Engineer: A site crowded with lysines and arginines presents charged tips on long, greasy stems, and a binder has to accommodate both. The target is the bacterial ribosomal silencing factor RsfS: MKKDEFNLILEDLHKRRIPGEIKKTVQILLDKKAEKITVLKLKGLSEMTDYLVICSGNSARQNKALADAVKDNLKKELQLQPLGCEGEKLSEWILVDYVDFIINIFSADWRKKFSLEKLWMDAKRYDFSPDF

The starting antibody Fv is: VH: EVQLVESGGGLVQPGGSLRLSCAASGFRLYKNLIHWVRQAPGKGLEWVASIDPLFGETSYADSVKGRFTISADTSKNTAYLQMNSLRAEDTAVYYCAREPGLGGDEEDLNVMAYWGQGTLVTVSS VL: DIQMTQSPSSLSASVGDRVTITCRASQSIDDYLAWYQQKPGKAPKLLIYSASSLQSGVPSRFSGSRSGTDFTLTISSLQPEDFATYYCQQVEEFPLTFGQGTKVEIK

Folding the sequences together gives this model.
Amino acid sequence: MKKDEFNLILEDLHKRRIPGEIKKTVQILLDKKAEKITVLKLKGLSEMTDYLVICSGNSARQNKALADAVKDNLKKELQLQPLGCEGEKLSEWILVDYVDFIINIFSADWRKKFSLEKLWMDAKRYDFSPDF
Amino acid sequence: EVQLVESGGGLVQPGGSLRLSCAASGFRLYKNLIHWVRQAPGKGLEWVASIDPLFGETSYADSVKGRFTISADTSKNTAYLQMNSLRAEDTAVYYCAREPGLGGDEEDLNVMAYWGQGTLVTVSS
Amino acid sequence: DIQMTQSPSSLSASVGDRVTITCRASQSIDDYLAWYQQKPGKAPKLLIYSASSLQSGVPSRFSGSRSGTDFTLTISSLQPEDFATYYCQQVEEFPLTFGQGTKVEIK
């Protein structure tokens, strides 16, 4: 990602009316070069959670690193720990559950298959990556 | 009971400085966004600045960028607006307002539900 | 930046009249619009959030609606305490922006 492009995405993130914990999560994912970062607002549409954060790494190894970076930084900076974390062994689809928001880190194949963006097409959507 | 009390307004010459305070009671500052909104005499409402104390994020209107600084001291449950290089067009009643944050009551999403009484700032020679 | 064009700038009405005030957003803001009432010498008071939801404690004669980027505040039967200035505000993104206001005066 080019430096000017990164700064424009950060400016867009900062102007949005998204909860601070989720903005911090997106910033961590951007810093660790996650791809296709999408936030879906489910409040009023689902009782499961208020927000979904969806992103992809380039490999299972990067998916694991993204999950670790989010958990470590949210614990360090905001004293937040997840209720649960699933899928780390294979790292093709990692789910990190913070109750009020859930982070989904997909491989490209799993992201196409599940297509959470299409499942929740009525949700307010924010994209924080080029080429969405 | 939720209350916001502004203070620190007064008469100041152009180029001068003032620091406004917004003392909060009945809620904790860090779970809320705090806004400053001003109203020039006989004019409409103008948003000035916002702070998210939890994330530390601030936003400013273009008319005040570089001159005004919003801050919060969560230990004192108080937000501040430092106003430097004041101009005549900054003359207004300054309100602070509370926007409830995520994880609380969903009924007040993204809105300034609670306002203080305002404090008058007059910038005049 | 998102601009809010509010109309009319003022109107005169009698007790019992139906009053309609409009705001237009310069771009889509979904339902992220609030309406406020302000009386002289007082802070604004929230009336409507999310374009059409009535804030707790606000009389049911107040209602809000949306059609695309056009938003309407309606007072179905004006009461003496409703003579005030009304503002819309978009809350979709920073910078937050208000309409210019509508002063509702006694006829």

Analyst: Every structure and change in binding here is computed, not measured. Numbering is sequential along each chain. Antibody residues are marked heavy or light, and unmarked ones are the target's.

Engineer: Light D30 forms a salt bridge with K124. Does light D30E give the target a stronger partner?

Analyst: No, a predicted equivalent. Glutamate makes the same bridge, so either length appears to serve. The start remains the reference, the best design so far, on which each next design is built.

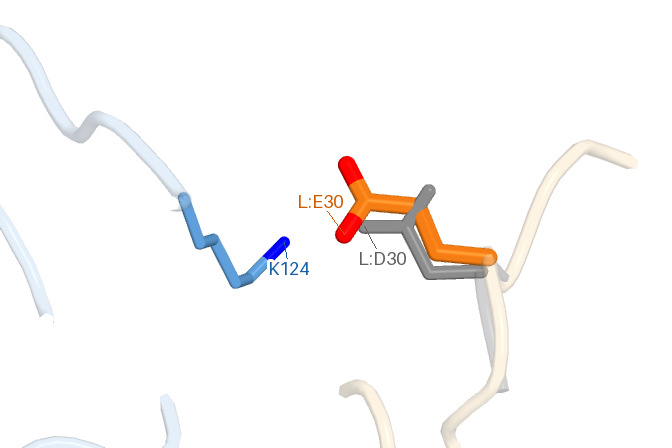
Light D30E beside K124, with the old side chain gray, the new one orange and target residues blue. Dashes in these pictures mark polar contacts in a single prediction; the text follows the consensus of the predictions, so the two can differ.

Engineer: Heavy E107 has no steady contact, while light F94 lies against K15 and R17 and bonds backbone to backbone with K15. True or false: heavy E107D with light F94Y binds about as well as the reference?

Analyst: False; it is predicted to bind better, and both mutations carry forward. Their own contacts are unchanged, so the cause is unclear. Elsewhere, heavy L102 gains packing against E21, D50 and F101, while light Y32 loses its hydrogen bond to K41.

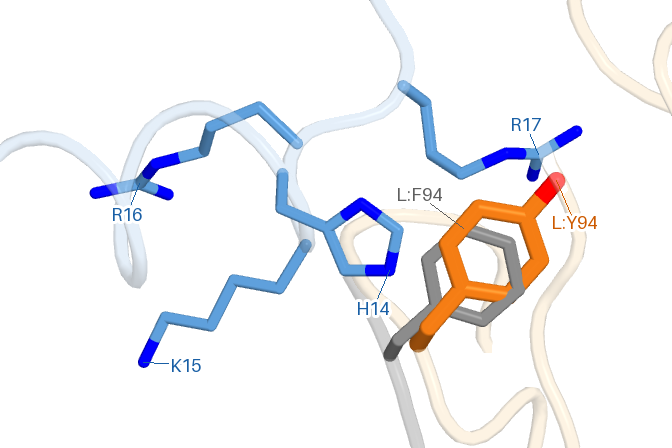
Light F94Y with K15 and R17.

Engineer: Heavy N110 rests on R17 and hydrogen-bonds to its backbone. Light E93 forms salt bridges with K15 and R16. Would heavy N110M with light E93N help or hurt?

Analyst: Hurt, in the prediction. Methionine keeps the packing without the hydrogen bond, and asparagine only grazes the K15 to R17 stretch. Either loss could contribute.

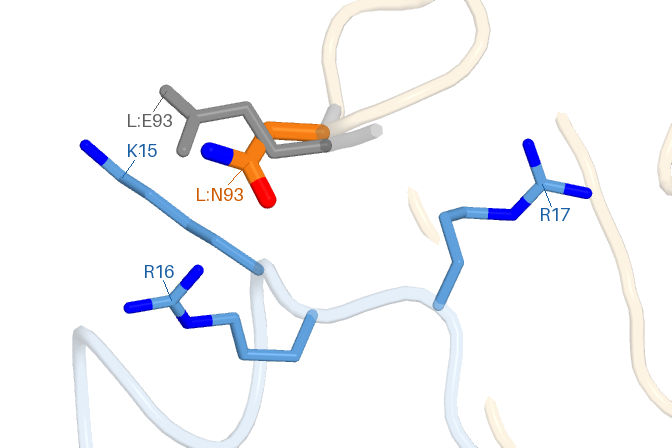
Light E93N with K15, R16 and R17.

Engineer: Light E92 pairs with R16 and K124. Does light E92Y, together with light E93N, make a stronger partner?

Analyst: No, a weaker one is expected. Tyrosine hydrogen-bonds to R16 and asparagine touches K15, but both positions lose their salt bridges. A new bridge from light D31 to K124 apparently cannot compensate.

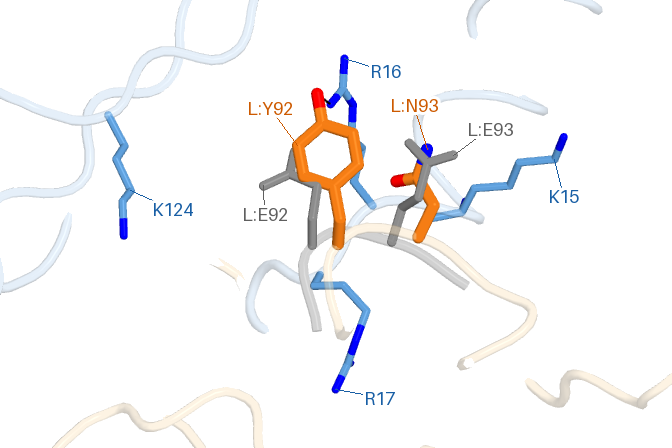
Light E92Y and E93N with K15, R16 and K124.

Engineer: Heavy H35 just brushes R17. Claim: heavy H35D, with light E92Q at the acid bridging R16 and K124, leaves binding about equal. True or false?

Analyst: False; modelled binding is far worse. Aspartate finds no steady partner, and glutamine loses both bridges. Since glutamine is close to glutamate in size, charge probably matters there, though the heavy mutation may share the blame.

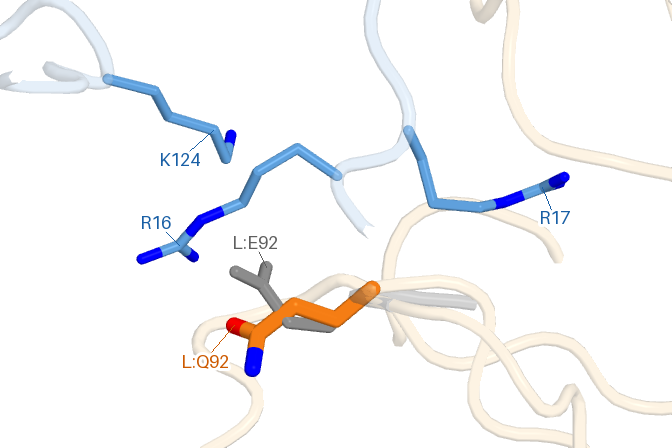
Light E92Q with R16, R17 and K124.

Engineer: Heavy G103 grazes D50 and D100. Would heavy G103D help or hurt alongside light E93D, which shortens the acid reaching K15 and R16?

Analyst: The prediction is that it hurts badly. No reliable binding arrangement emerges, so new contacts cannot be read. Placing an acid near two target aspartates is one plausible cost.

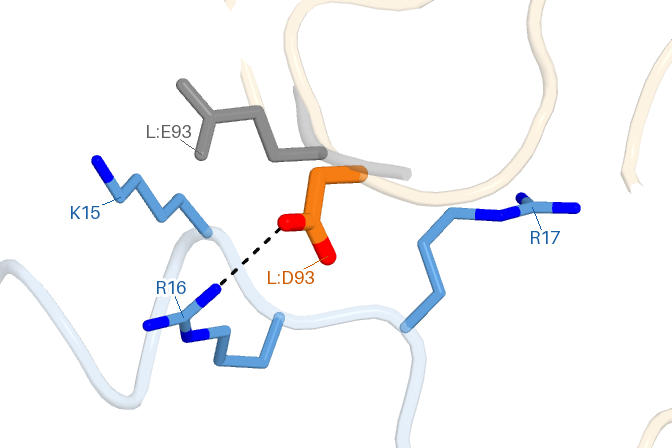
Light E93D with K15, R16 and R17.

Engineer: Heavy L54 leans on E21, and heavy N110 holds R17. Do heavy L54I and N110K make a stronger partner?

Analyst: No, a weaker one, as computed. Both keep those contacts, but lysine sits near the positive K41, and heavy L102 loses its packing against D50, Y51 and D100. That disturbance may matter, though neither mutation is isolated.

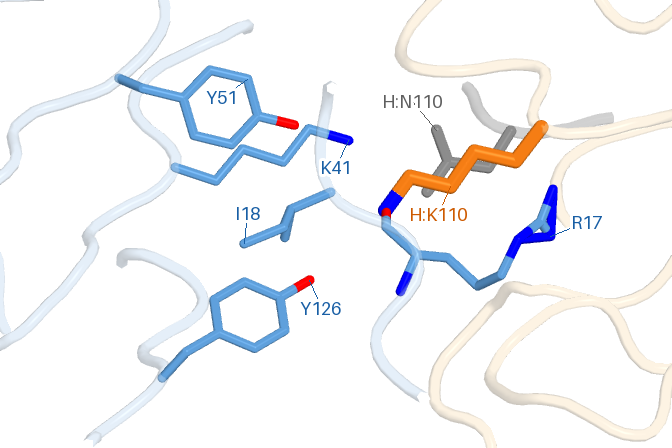
Heavy N110K with R17, K41 and Y51.

Engineer: Heavy L109 lies against K43, and light E93 still bridges K15 and R16. True or false: heavy L109T with light E93D matches the reference?

Analyst: False; predicted binding is far worse, and the complex is too uncertain to interpret. Light E93D comes under suspicion as the shared mutation in two large losses, but each time it has company.

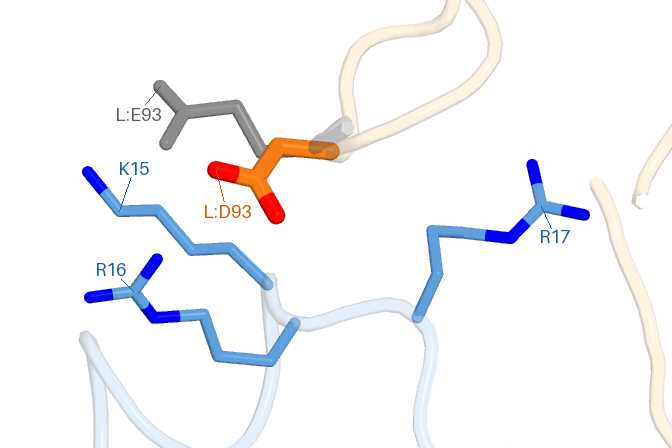
Light E93D beside K15, R16 and R17.

Engineer: Heavy S59 scarcely reaches H14. Would heavy S59H help or hurt when light E93N replaces that same bridging acid?

Analyst: Hurt, by a large predicted margin. Histidine packs against H14 and hydrogen-bonds to its backbone, but asparagine makes only faint contact, and heavy N110 loses its bond to R17's backbone. The losses seem to outweigh the gain.

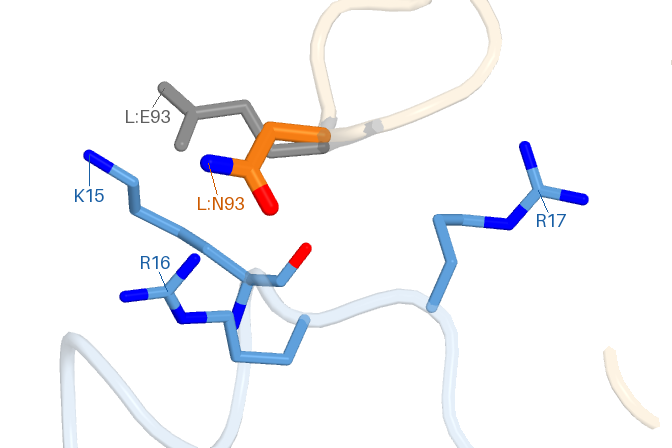
Light E93N beside K15, R16 and R17.

Engineer: Heavy L33 brushes R17, and heavy F55 covers G20. Do heavy L33I and F55Y make a stronger partner?

Analyst: No, an equivalent one in the model, so the reference stays. Isoleucine remains marginal, while tyrosine spreads over G20, K23 and K24 and hydrogen-bonds to Q27. Extra contacts need not improve predicted binding.

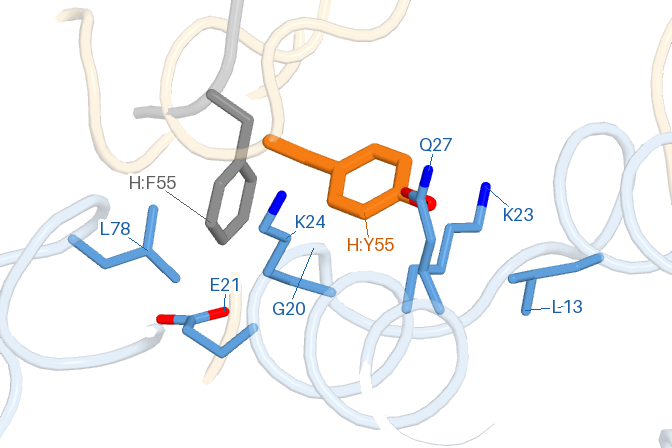
Heavy F55Y with G20, K23, K24 and Q27.

Engineer: Claim: heavy N110Y alone, replacing the asparagine bonded to R17's backbone, binds about equally. True or false?

Analyst: False; it is expected to bind worse. Tyrosine keeps that bond and adds others to K41 and Y51. However, heavy L54 leaves E21, heavy E57 loses its hydrogen bond to H14, and heavy L102 leaves D100. Accommodating the ring may unsettle the wider interface.

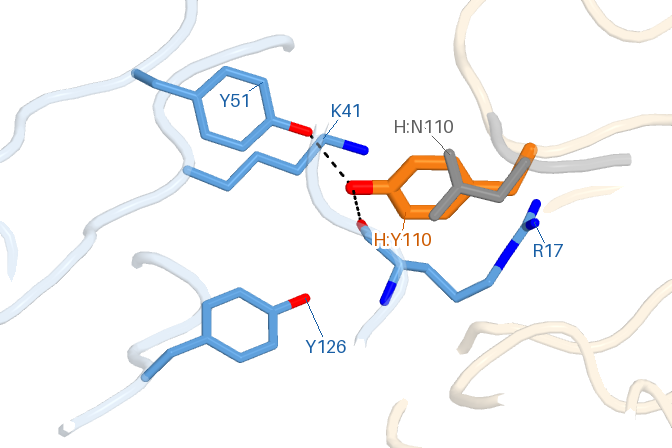
Heavy N110Y with R17, K41 and Y51.

Engineer: With heavy N110 on R17 and light E93 bridging K15 and R16, would heavy N110R plus light E93I help or hurt?

Analyst: Help, by prediction, and this design becomes the reference. Arginine keeps the packing and the bond to R17's backbone, despite the positive R17 and K41 nearby. Isoleucine lies against K15 and R16, plausibly using their hydrocarbon stems, and heavy L102 gains I18. The acid at light 93 is therefore dispensable in this pairing, though neither mutation earns separate credit.

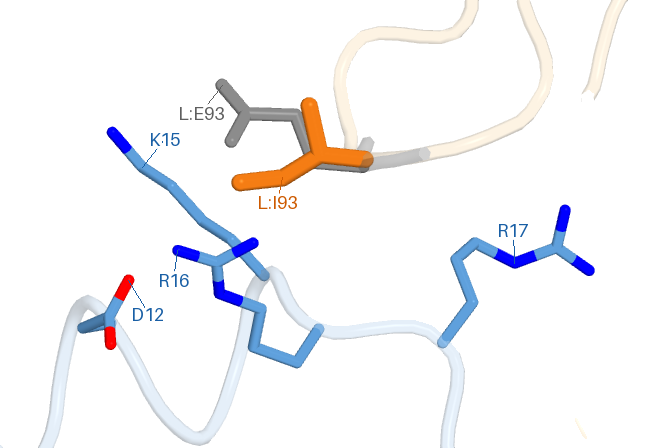
Light E93I with K15, R16 and R17.

Engineer: Heavy E57 forms a salt bridge with K23. Does heavy E57Q make a stronger partner?

Analyst: No, the modelled partner is weaker. Glutamine still hydrogen-bonds to K23, so this single mutation suggests that the charge itself contributes.

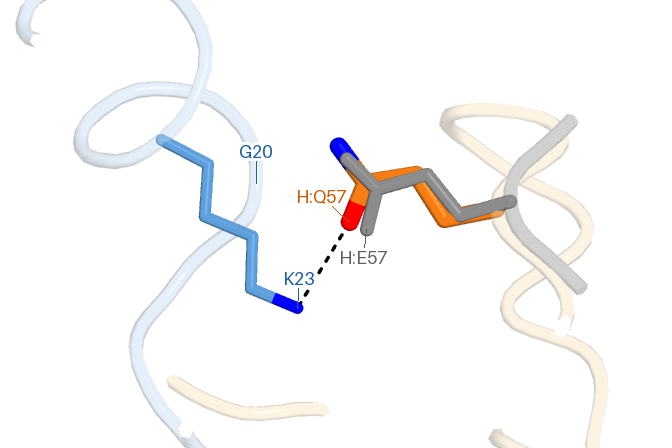
Heavy E57Q with G20 and K23.

Engineer: Heavy F55 now touches G20, E21 and L78. True or false: heavy F55V binds about as well as the reference?

Analyst: False; computed binding improves, and the mutation is kept. Valine touches only G20, but the antibody shifts: heavy L54 takes over E21 and L78, and heavy E57 regains its hydrogen bond to H14. The smaller side chain probably lets this loop settle better against the target's helices.

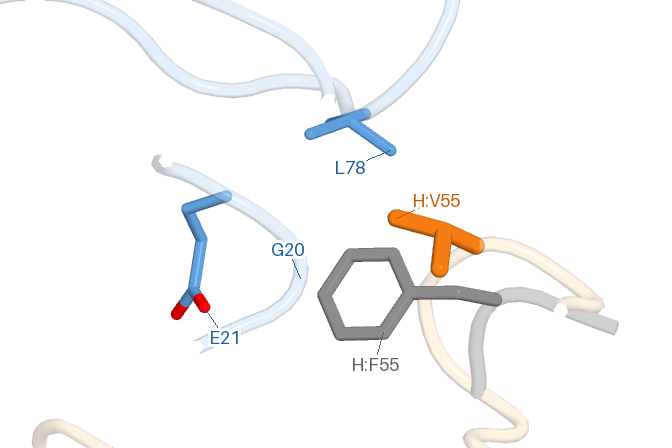
Heavy F55V with G20, E21 and L78.

Engineer: Heavy S59 now hydrogen-bonds to H14, and heavy R110 holds R17 through packing and hydrogen bonds. Would heavy S59R with R110I help or hurt?

Analyst: Hurt severely, as predicted. The new arginine lies against K15 instead of bonding to H14, isoleucine has no steady contact, and light Y94 loses a hydrogen bond to R17. Loosening the hold on both H14 and R17 is the likely cost.

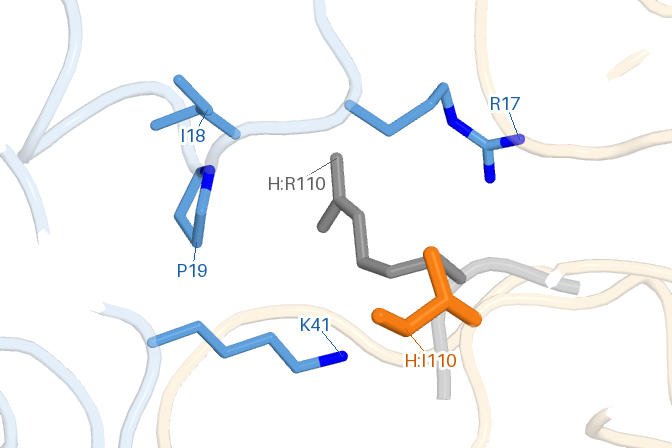
Heavy R110I with R17, P19 and K41.

Engineer: Heavy V55 sits on G20, and heavy R110 still holds R17. Do heavy V55F and R110M make a stronger partner?

Analyst: No, a far weaker one is predicted. Phenylalanine reclaims E21 and L78 from heavy L54, and methionine touches R17 without hydrogen bonds. Both changes probably contribute.

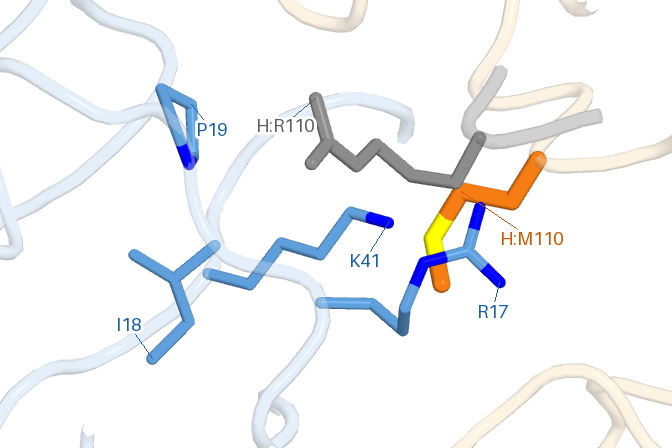
Heavy R110M with R17, P19 and K41.

Engineer: Which design comes out best overall?

Analyst: The one carrying heavy F55V, E107D and N110R with light E93I and F94Y. It is predicted to bind far better than the start, with a confidently modelled interface: VH: EVQLVESGGGLVQPGGSLRLSCAASGFRLYKNLIHWVRQAPGKGLEWVASIDPLVGETSYADSVKGRFTISADTSKNTAYLQMNSLRAEDTAVYYCAREPGLGGDEDDLRVMAYWGQGTLVTVSS VL: DIQMTQSPSSLSASVGDRVTITCRASQSIDDYLAWYQQKPGKAPKLLIYSASSLQSGVPSRFSGSRSGTDFTLTISSLQPEDFATYYCQQVEIYPLTFGQGTKVEIK

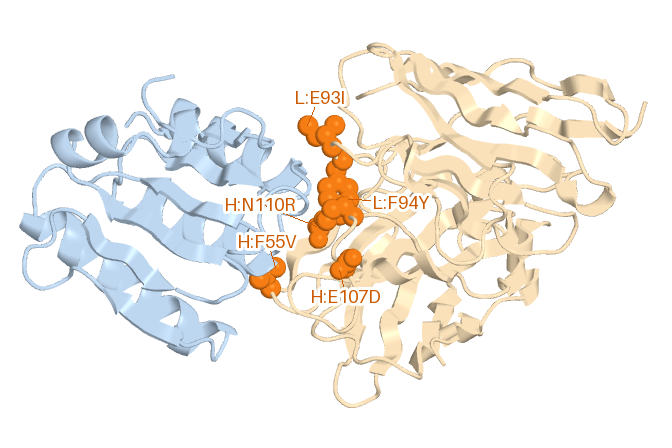
The whole final complex, with the target pale blue, the binder pale orange and side chains that differ from the start as orange spheres.

Engineer: So what does this target want from a binder?

Analyst: The predictions favor surrounding R17, with a salt bridge from heavy E99, hydrogen bonds from heavy R110, light Y94 and the backbone of light V91, and packing from light L96. Around that center they favor acids: heavy E57 for K23, heavy D107 for K43, light E92 for R16 and K124, and either acid at light 30 for K124.

They also favor aliphatic packing, with light I93 against K15, heavy L102 across P19 and Y51, and a small valine at heavy 55 that seems to leave room for heavy L54.

They disfavor neutralizing heavy E57 and placing tyrosine at heavy 110. On the less certain evidence of paired mutations, they also argue against removing the acid at light 92, using asparagine or aspartate at light 93, and putting methionine, isoleucine or lysine at heavy 110.